# Substitutions in a minibinder against a bacterial ribonuclease P protein

The target, the ribonuclease P protein component from Bacteria division WOR-3: MVVRDLKKGNKREYSLPKSERLRGKREIDTLFSTGKRFRSGKILFIYLPATEQRAGFFASRKVGGAAKRNRVKRILREAYRMNKTIFKGLRIIFLAQENIEFKEAVEAIKSFPEGR

The starting design, a 66-residue helical minibinder: PTKEELADMKEIFEEIMDVVQDYGFTDEEAKKLVFNVFKKRFPDGSDEELEEVVEKLLAEEKAALN

Co-folded model of the target and the binder:
């Protein structure tokens, strides 16, 4: 197994492995029950401090059918991947409450309060 | 619950339902999750009052899908 870290080293902080995604119904329960809530642009952020950074990406049913919602979730994931350090030390839900484009997602994410 | 609390409950309910559809929640699991969240977020409500609100919101959700 040769140098996969070298090929990924330049982009390692931009990857999104499954271990960095929210898992399971209990995490969703905890975040909705006790998490802090922040709205920026078209995105609702629900978050808690955690030792492992994890994120989940969701699109409202108001966005439309499955294909449209899947596109929005991909946009959120990509905007997150490019800006992961903002969310260091958090478990966080991203919920797009309406159709959103990549630039809008990045702008909403960059407005998330650091030092929360 | 006050009218403001019911509006907040409905908003949170919609957000939960938007999220849980991707996790394969059964109707019963979604009902329990919404109830647990309402218990934490609206602690002045009795279990009976909160359960009634949850069931009403779920019934409205089911009717809207038909």
């Amino acid at each position: 197994m040769v140098v996969r870290d070298l090929k990924k080293g330049n982009k390692r902080e931009y990857s999104l492995p499954k271990s960095e995604r929210l898992r399971g119904k209990r995490e969703i329960d905890t975040l909705f029950s006790t998490g802090k809530r922040f709205r920026s642009g078209k995105i609702l952020f629900i978050y808690l401090p955690a030792t492992e950074q994890r994120a989940g990406f969701f699109a409202s049913r108001k966005v439309g059918g499955a294909a449209k919602r899947n596109r929005v979730k991909r946009i959120l994931r990509e905007a997150y991947r490019m800006n992961k350090t903002i969310f260091k030390g958090l478990r966080i839900i991203f919920l797009a409450q309406e159709n959103i484009e990549f630039k809008e997602a990045v702008e909403a994410i960059k407005s998330f309060p650091e030092g929360r | 619950p006050t009218k403001e609390e019911l509006a907040d409950m409905k908003e949170i309910f919609e957000e939960i339902m938007d999220v849980v559809q991707d996790y394969g929640f059964t109707d019963e699991e979604a009902k329990k999750l919404v109830f647990n969240v309402f218990k934490k977020r609206f602690p002045d409500g009795s279990d009976e009052e909160l359960e009634e609100v949850v069931e009403k919101l779920l019934a409205e959700e089911k009717a809207a899908l038909n």

The site on the target combined a hydrophobic patch (I28, F32, L44, F58, L95) with basic residues around it (K25, R37, R39, R61, R69, K73). The binder met it mainly through its first two helices and the loop between them.

All structures and changes in binding described here were computed, not measured. Each candidate was compared with its parent, the best design up to that point.

## 1. V37M and R41K

In the binder's second helix, V37 rested on target F32 and S33, while R41 hydrogen-bonded to the backbone of target F32, S33 and G35. The modelled interaction got weaker, and both substitutions were dropped. M37 still touched F32, but K41 found no steady partner. Lysine may be a poor substitute for arginine's branched hydrogen-bonding group here, though M37 could share the blame.

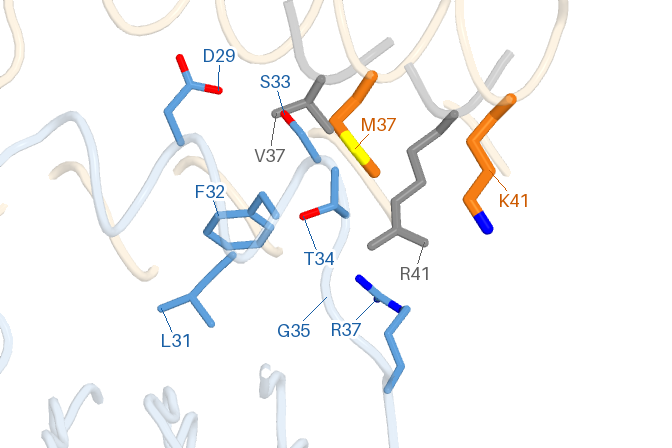
V37M and R41K near target F32, S33 and G35, with old side chains gray, new ones orange and target residues blue. In every panel, a dashed line is a polar contact in that particular model; a bond that most other predictions lack is treated as absent in the text.

## 2. F25M

F25, in the binder's loop, lay against target K25. Methionine was predicted to boost binding, and this candidate became the parent. M25 touched the same lysine, so the contacts do not explain the gain, although a flexible side chain may fit there more easily than a ring.

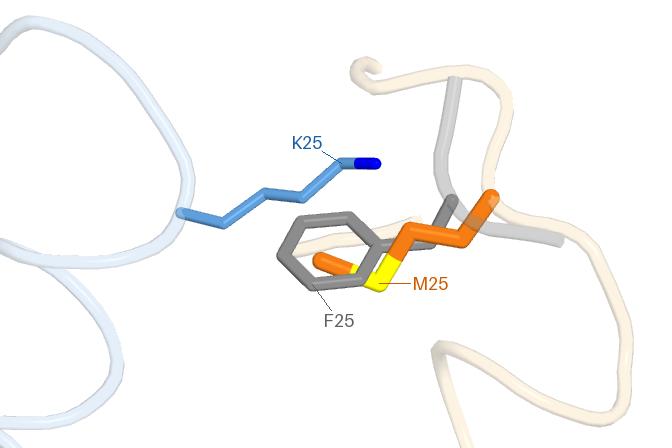
F25M beside target K25.

## 3. R41H

Binder R41 bonded to the target backbone and leaned on target S33 and T34. With histidine, predicted binding hardly moved, and the parent stayed. H41 kept the backbone bond to F32 and contact with S33, which perhaps sufficed.

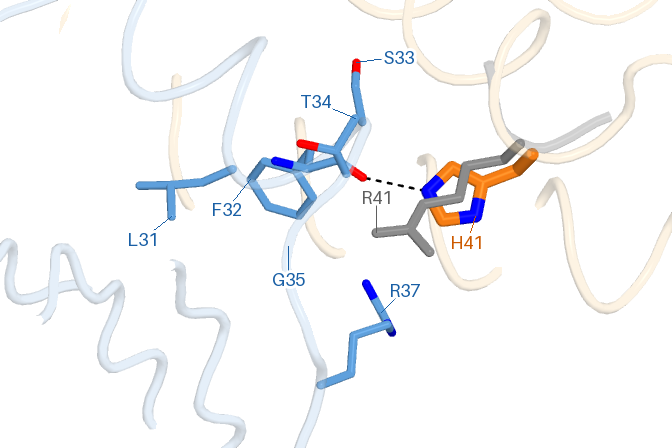
R41H beside target F32, S33, T34 and G35.

## 4. E15V and K40T

E15, in the binder's first helix, lay across target F32, L44 and L95 and formed salt bridges with target R37 and R39. Binder K40 touched target S33. The pair was computed to be unfavorable and was discarded. V15 and T40 preserved the packing, but the salt bridges vanished. That loss may have contributed, as may placing two beta-branched residues, which tend to suit helices poorly.

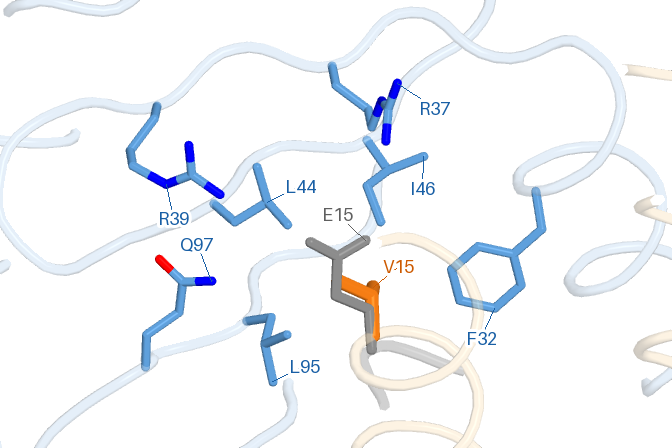
E15V among target F32, R37, R39, L44 and L95.

## 5. M25Y and L33N

Binder M25 contacted target K25, and L33 in the second helix contacted target D29. The candidate scored below its parent in predicted binding and was set aside. Both contacts survived, and Y25 even added a hydrogen bond to the K25 backbone, but binder Q21 lost its bond to target R69. The returning ring or the polar N33 could have been responsible.

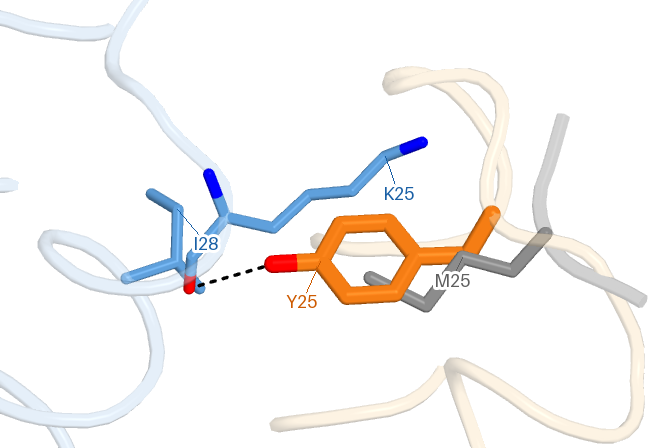
M25Y near target K25 and I28.

## 6. R41H and E61F

Binder R41 held the target backbone, and E61 in the third helix paired with target R61. The modelled interaction was about as strong as before, so neither substitution was kept. H41 again bonded to the F32 backbone, while F61 lay against R61. Packing on the arginine may have offset the lost charge pair.

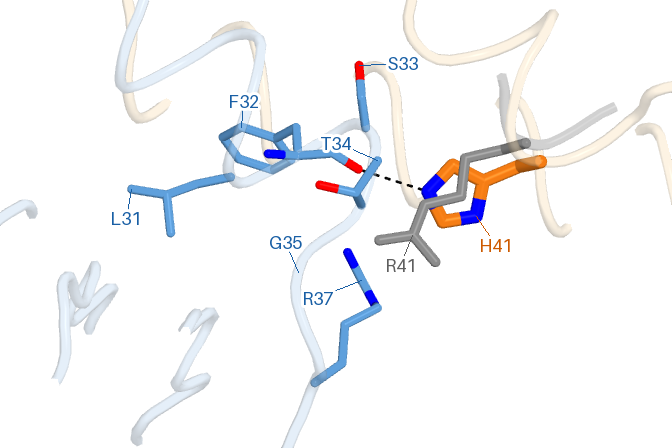
R41H near target F32, S33 and G35.

## 7. E15I and E29M

Binder E15 formed salt bridges with target R37 and R39, and E29 in the second helix formed one with target K25. This pair was predicted to diminish binding sharply and was rejected. I15 retained only F32 and L44, and M29 scarcely reached K25. Binder D8 and E11 picked up target R37, but binder R41 also came close to that like charge. Removing acids from two basic regions at once was plausibly costly, though neither substitution was tested alone.

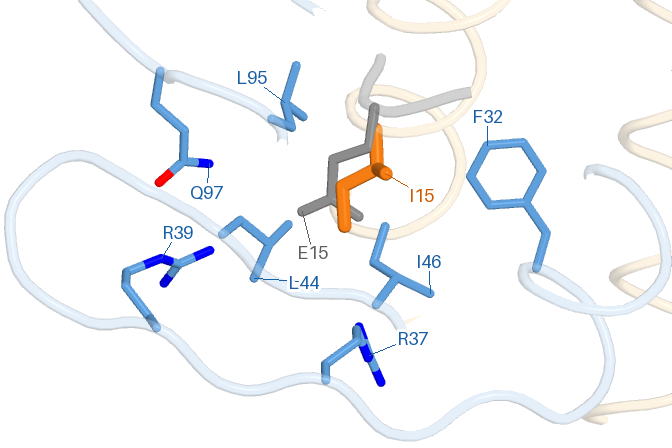
E15I among target F32, R37, R39, L44 and L95.

## 8. E15Q

Binder E15 combined hydrophobic packing with salt bridges to target R37 and R39. Its neutral counterpart left predicted binding essentially level, and the parent stood. Q15 kept the packing and hydrogen-bonded to R37, suggesting that a charge was not required here.

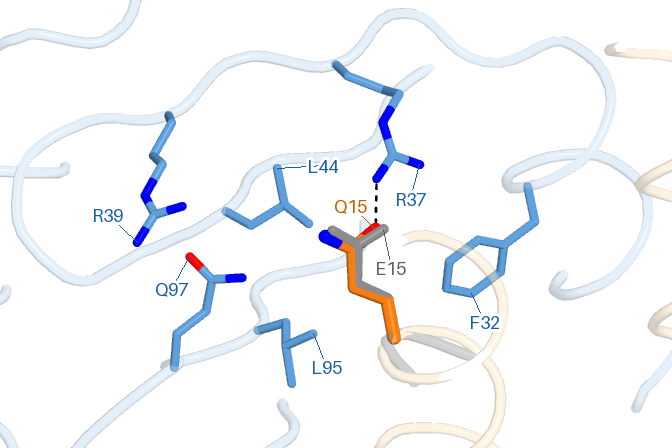
E15Q near target F32, R37 and R39.

## 9. E15D

Here binder E15, which reached both target R37 and R39, was shortened. The change was computed to be roughly neutral and was not adopted. D15 still touched target F32, L44 and L95 and paired with R37, so its link to R39 seemed dispensable.

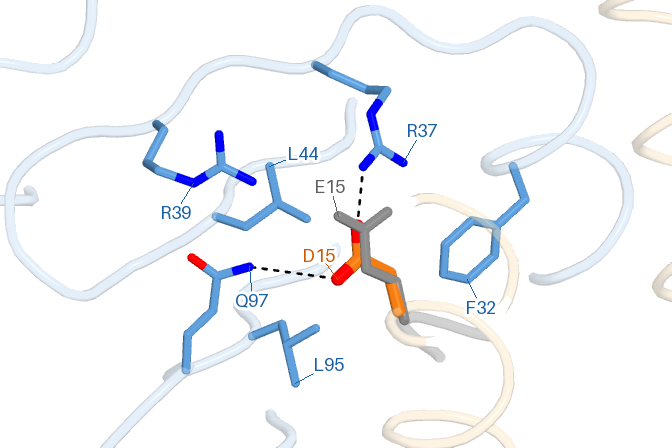
E15D near target F32, R37, R39 and L95.

## 10. Q21E

Q21, in the binder's first helix, hydrogen-bonded to target R69. Glutamate scored alongside the parent in the prediction and was not retained. E21 touched target R61 and R69 without forming a salt bridge, which may be why the added charge brought nothing.

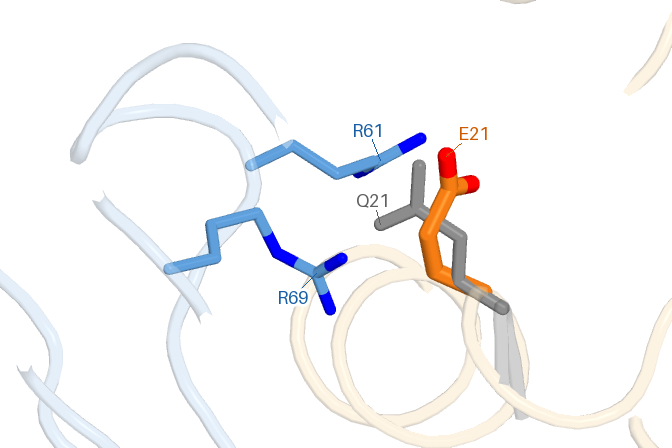
Q21E beside target R61 and R69.

## 11. E29D

Binder E29 formed a salt bridge with target K25. Shortening it made no clear difference to the modelled interaction, and glutamate stayed. D29 kept the bridge, probably because the flexible lysine could meet either acid.

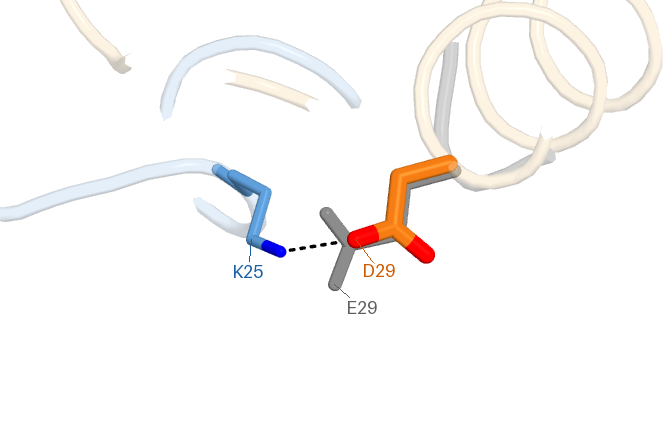
E29D beside target K25.

## 12. E14D and K40H

In the parent, E14 of the first helix only grazed target R61, and binder K40 rested on target S33. The modelled interaction got stronger, and both substitutions were carried forward. D14 formed a salt bridge with R61, H40 stayed on S33, and binder N36 gained a hydrogen bond to target D29. A better-placed acid and less positive charge near a basic target could both have helped, but their effects cannot be separated.

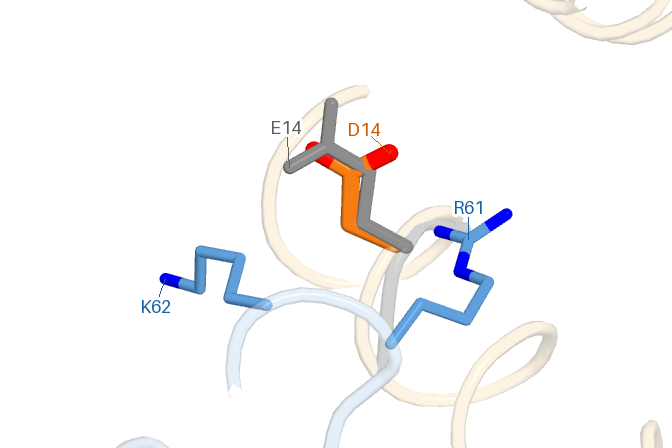
E14D near target R61 and K62.

## 13. K3E and E61Y

Binder K3, in the first helix, had no lasting target contact, while binder E61 paired with target R61. The candidate was computed to bind much like its parent, which remained in place. E3 was likewise out of contact, and Y61 packed on R61. Extra negative charge away from the interface apparently offered little.

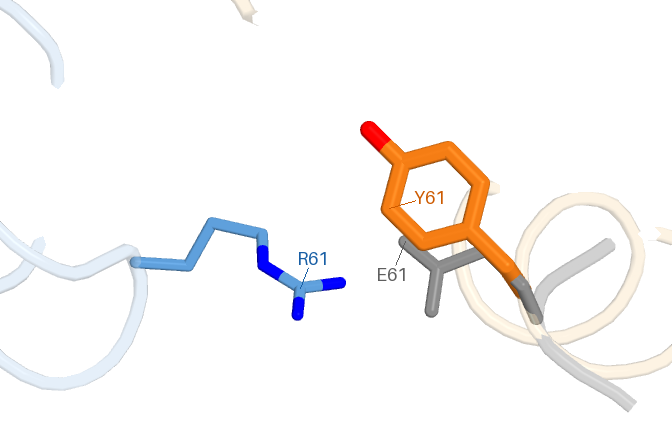
E61Y beside target R61.

## 14. E15L

Binder E15 still spanned the hydrophobic patch and target R37 and R39. Leucine was predicted neither to boost nor to diminish binding, and was not kept. L15 touched target F32 and L44 and made no salt bridges. Lost charge alone therefore seems insufficient to explain candidates 4 and 7, where beta-branching or the accompanying substitutions may have mattered.

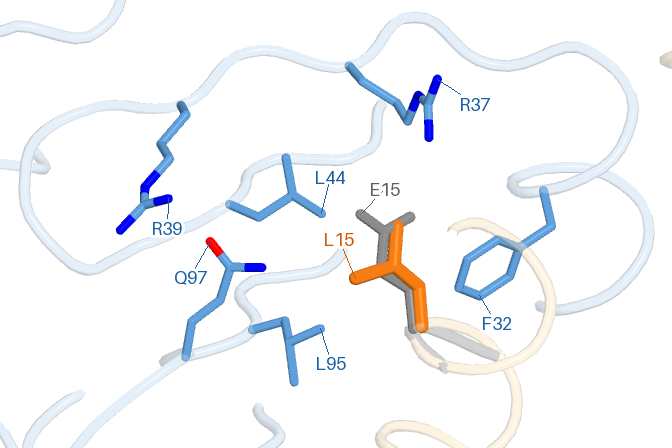
E15L among target F32, R37, R39 and L44.

## 15. E61Y

Binder E61, the salt-bridge partner of target R61, was now changed alone. Predicted binding held steady, and the parent was unchanged. Y61 lay against the arginine, again suggesting that a ring could stand in for the acid.

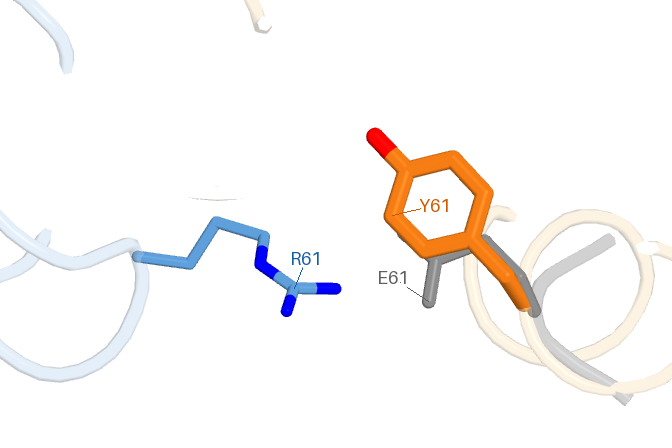
E61Y, made alone, beside target R61.

## 16. E15D and D22R

Binder E15 paired with target R37 and R39, and D22 in the same helix paired with target K73. The combination was computed to be strongly unfavorable and was discarded. R22 lost the salt bridge and lay on target F58, while D15 left its arginines for target S60 and Q97, hinting that the helix had shifted. Since E15D alone was tolerated in an earlier parent, the charge reversal near K73 was the likelier cause.

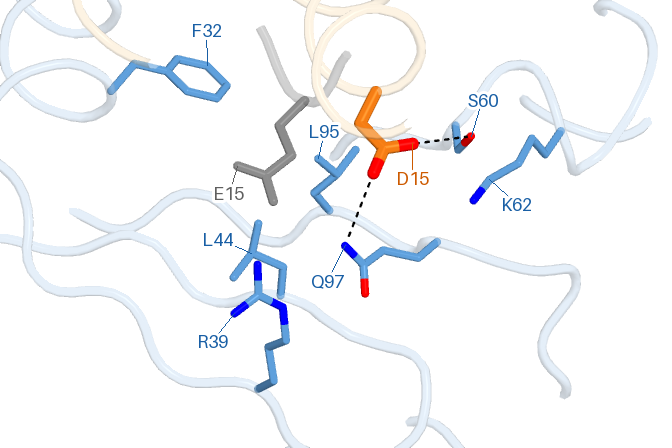
E15D near target R39, S60, L95 and Q97.

## The resulting design

The best design came from candidate 12 and carried E14D, F25M and K40H. It was predicted to bind better than the starting design, with a confidently modelled interface.

Its sequence: PTKEELADMKEIFDEIMDVVQDYGMTDEEAKKLVFNVFKHRFPDGSDEELEEVVEKLLAEEKAALN

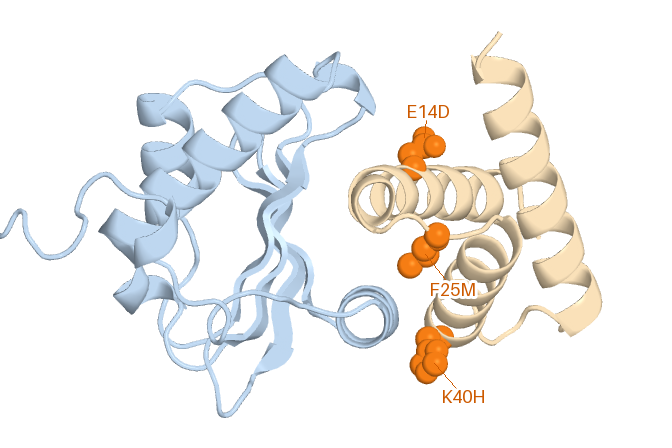
The final complex, with the target pale blue, the binder pale orange and the changed side chains as orange spheres.

## What the predictions favor

The modelled interface centred on binder I16, V19, Y23 and V37 covering the hydrophobic patch around target I28, F32 and F58, with binder D18 holding target S60 and R61. Of these, only V37 was varied, and never alone.

Around that core, the predictions favored acids facing basic residues: binder D14 at target R61, D22 at target K73, and either acid at position 29 for target K25. They preferred methionine to phenylalanine at binder position 25, and favored H40 in company with D14. Position 41 accepted arginine or histidine, both bonding to the target backbone. Position 15 tolerated glutamate, aspartate, glutamine or leucine, and position 61 an acid or an aromatic ring.

The changes to avoid, each seen only in a pair, were above all arginine at binder position 22 and the joint removal of the acids at 15 and 29. V37M with R41K, E15V with K40T, and M25Y with L33N were also predicted to weaken binding.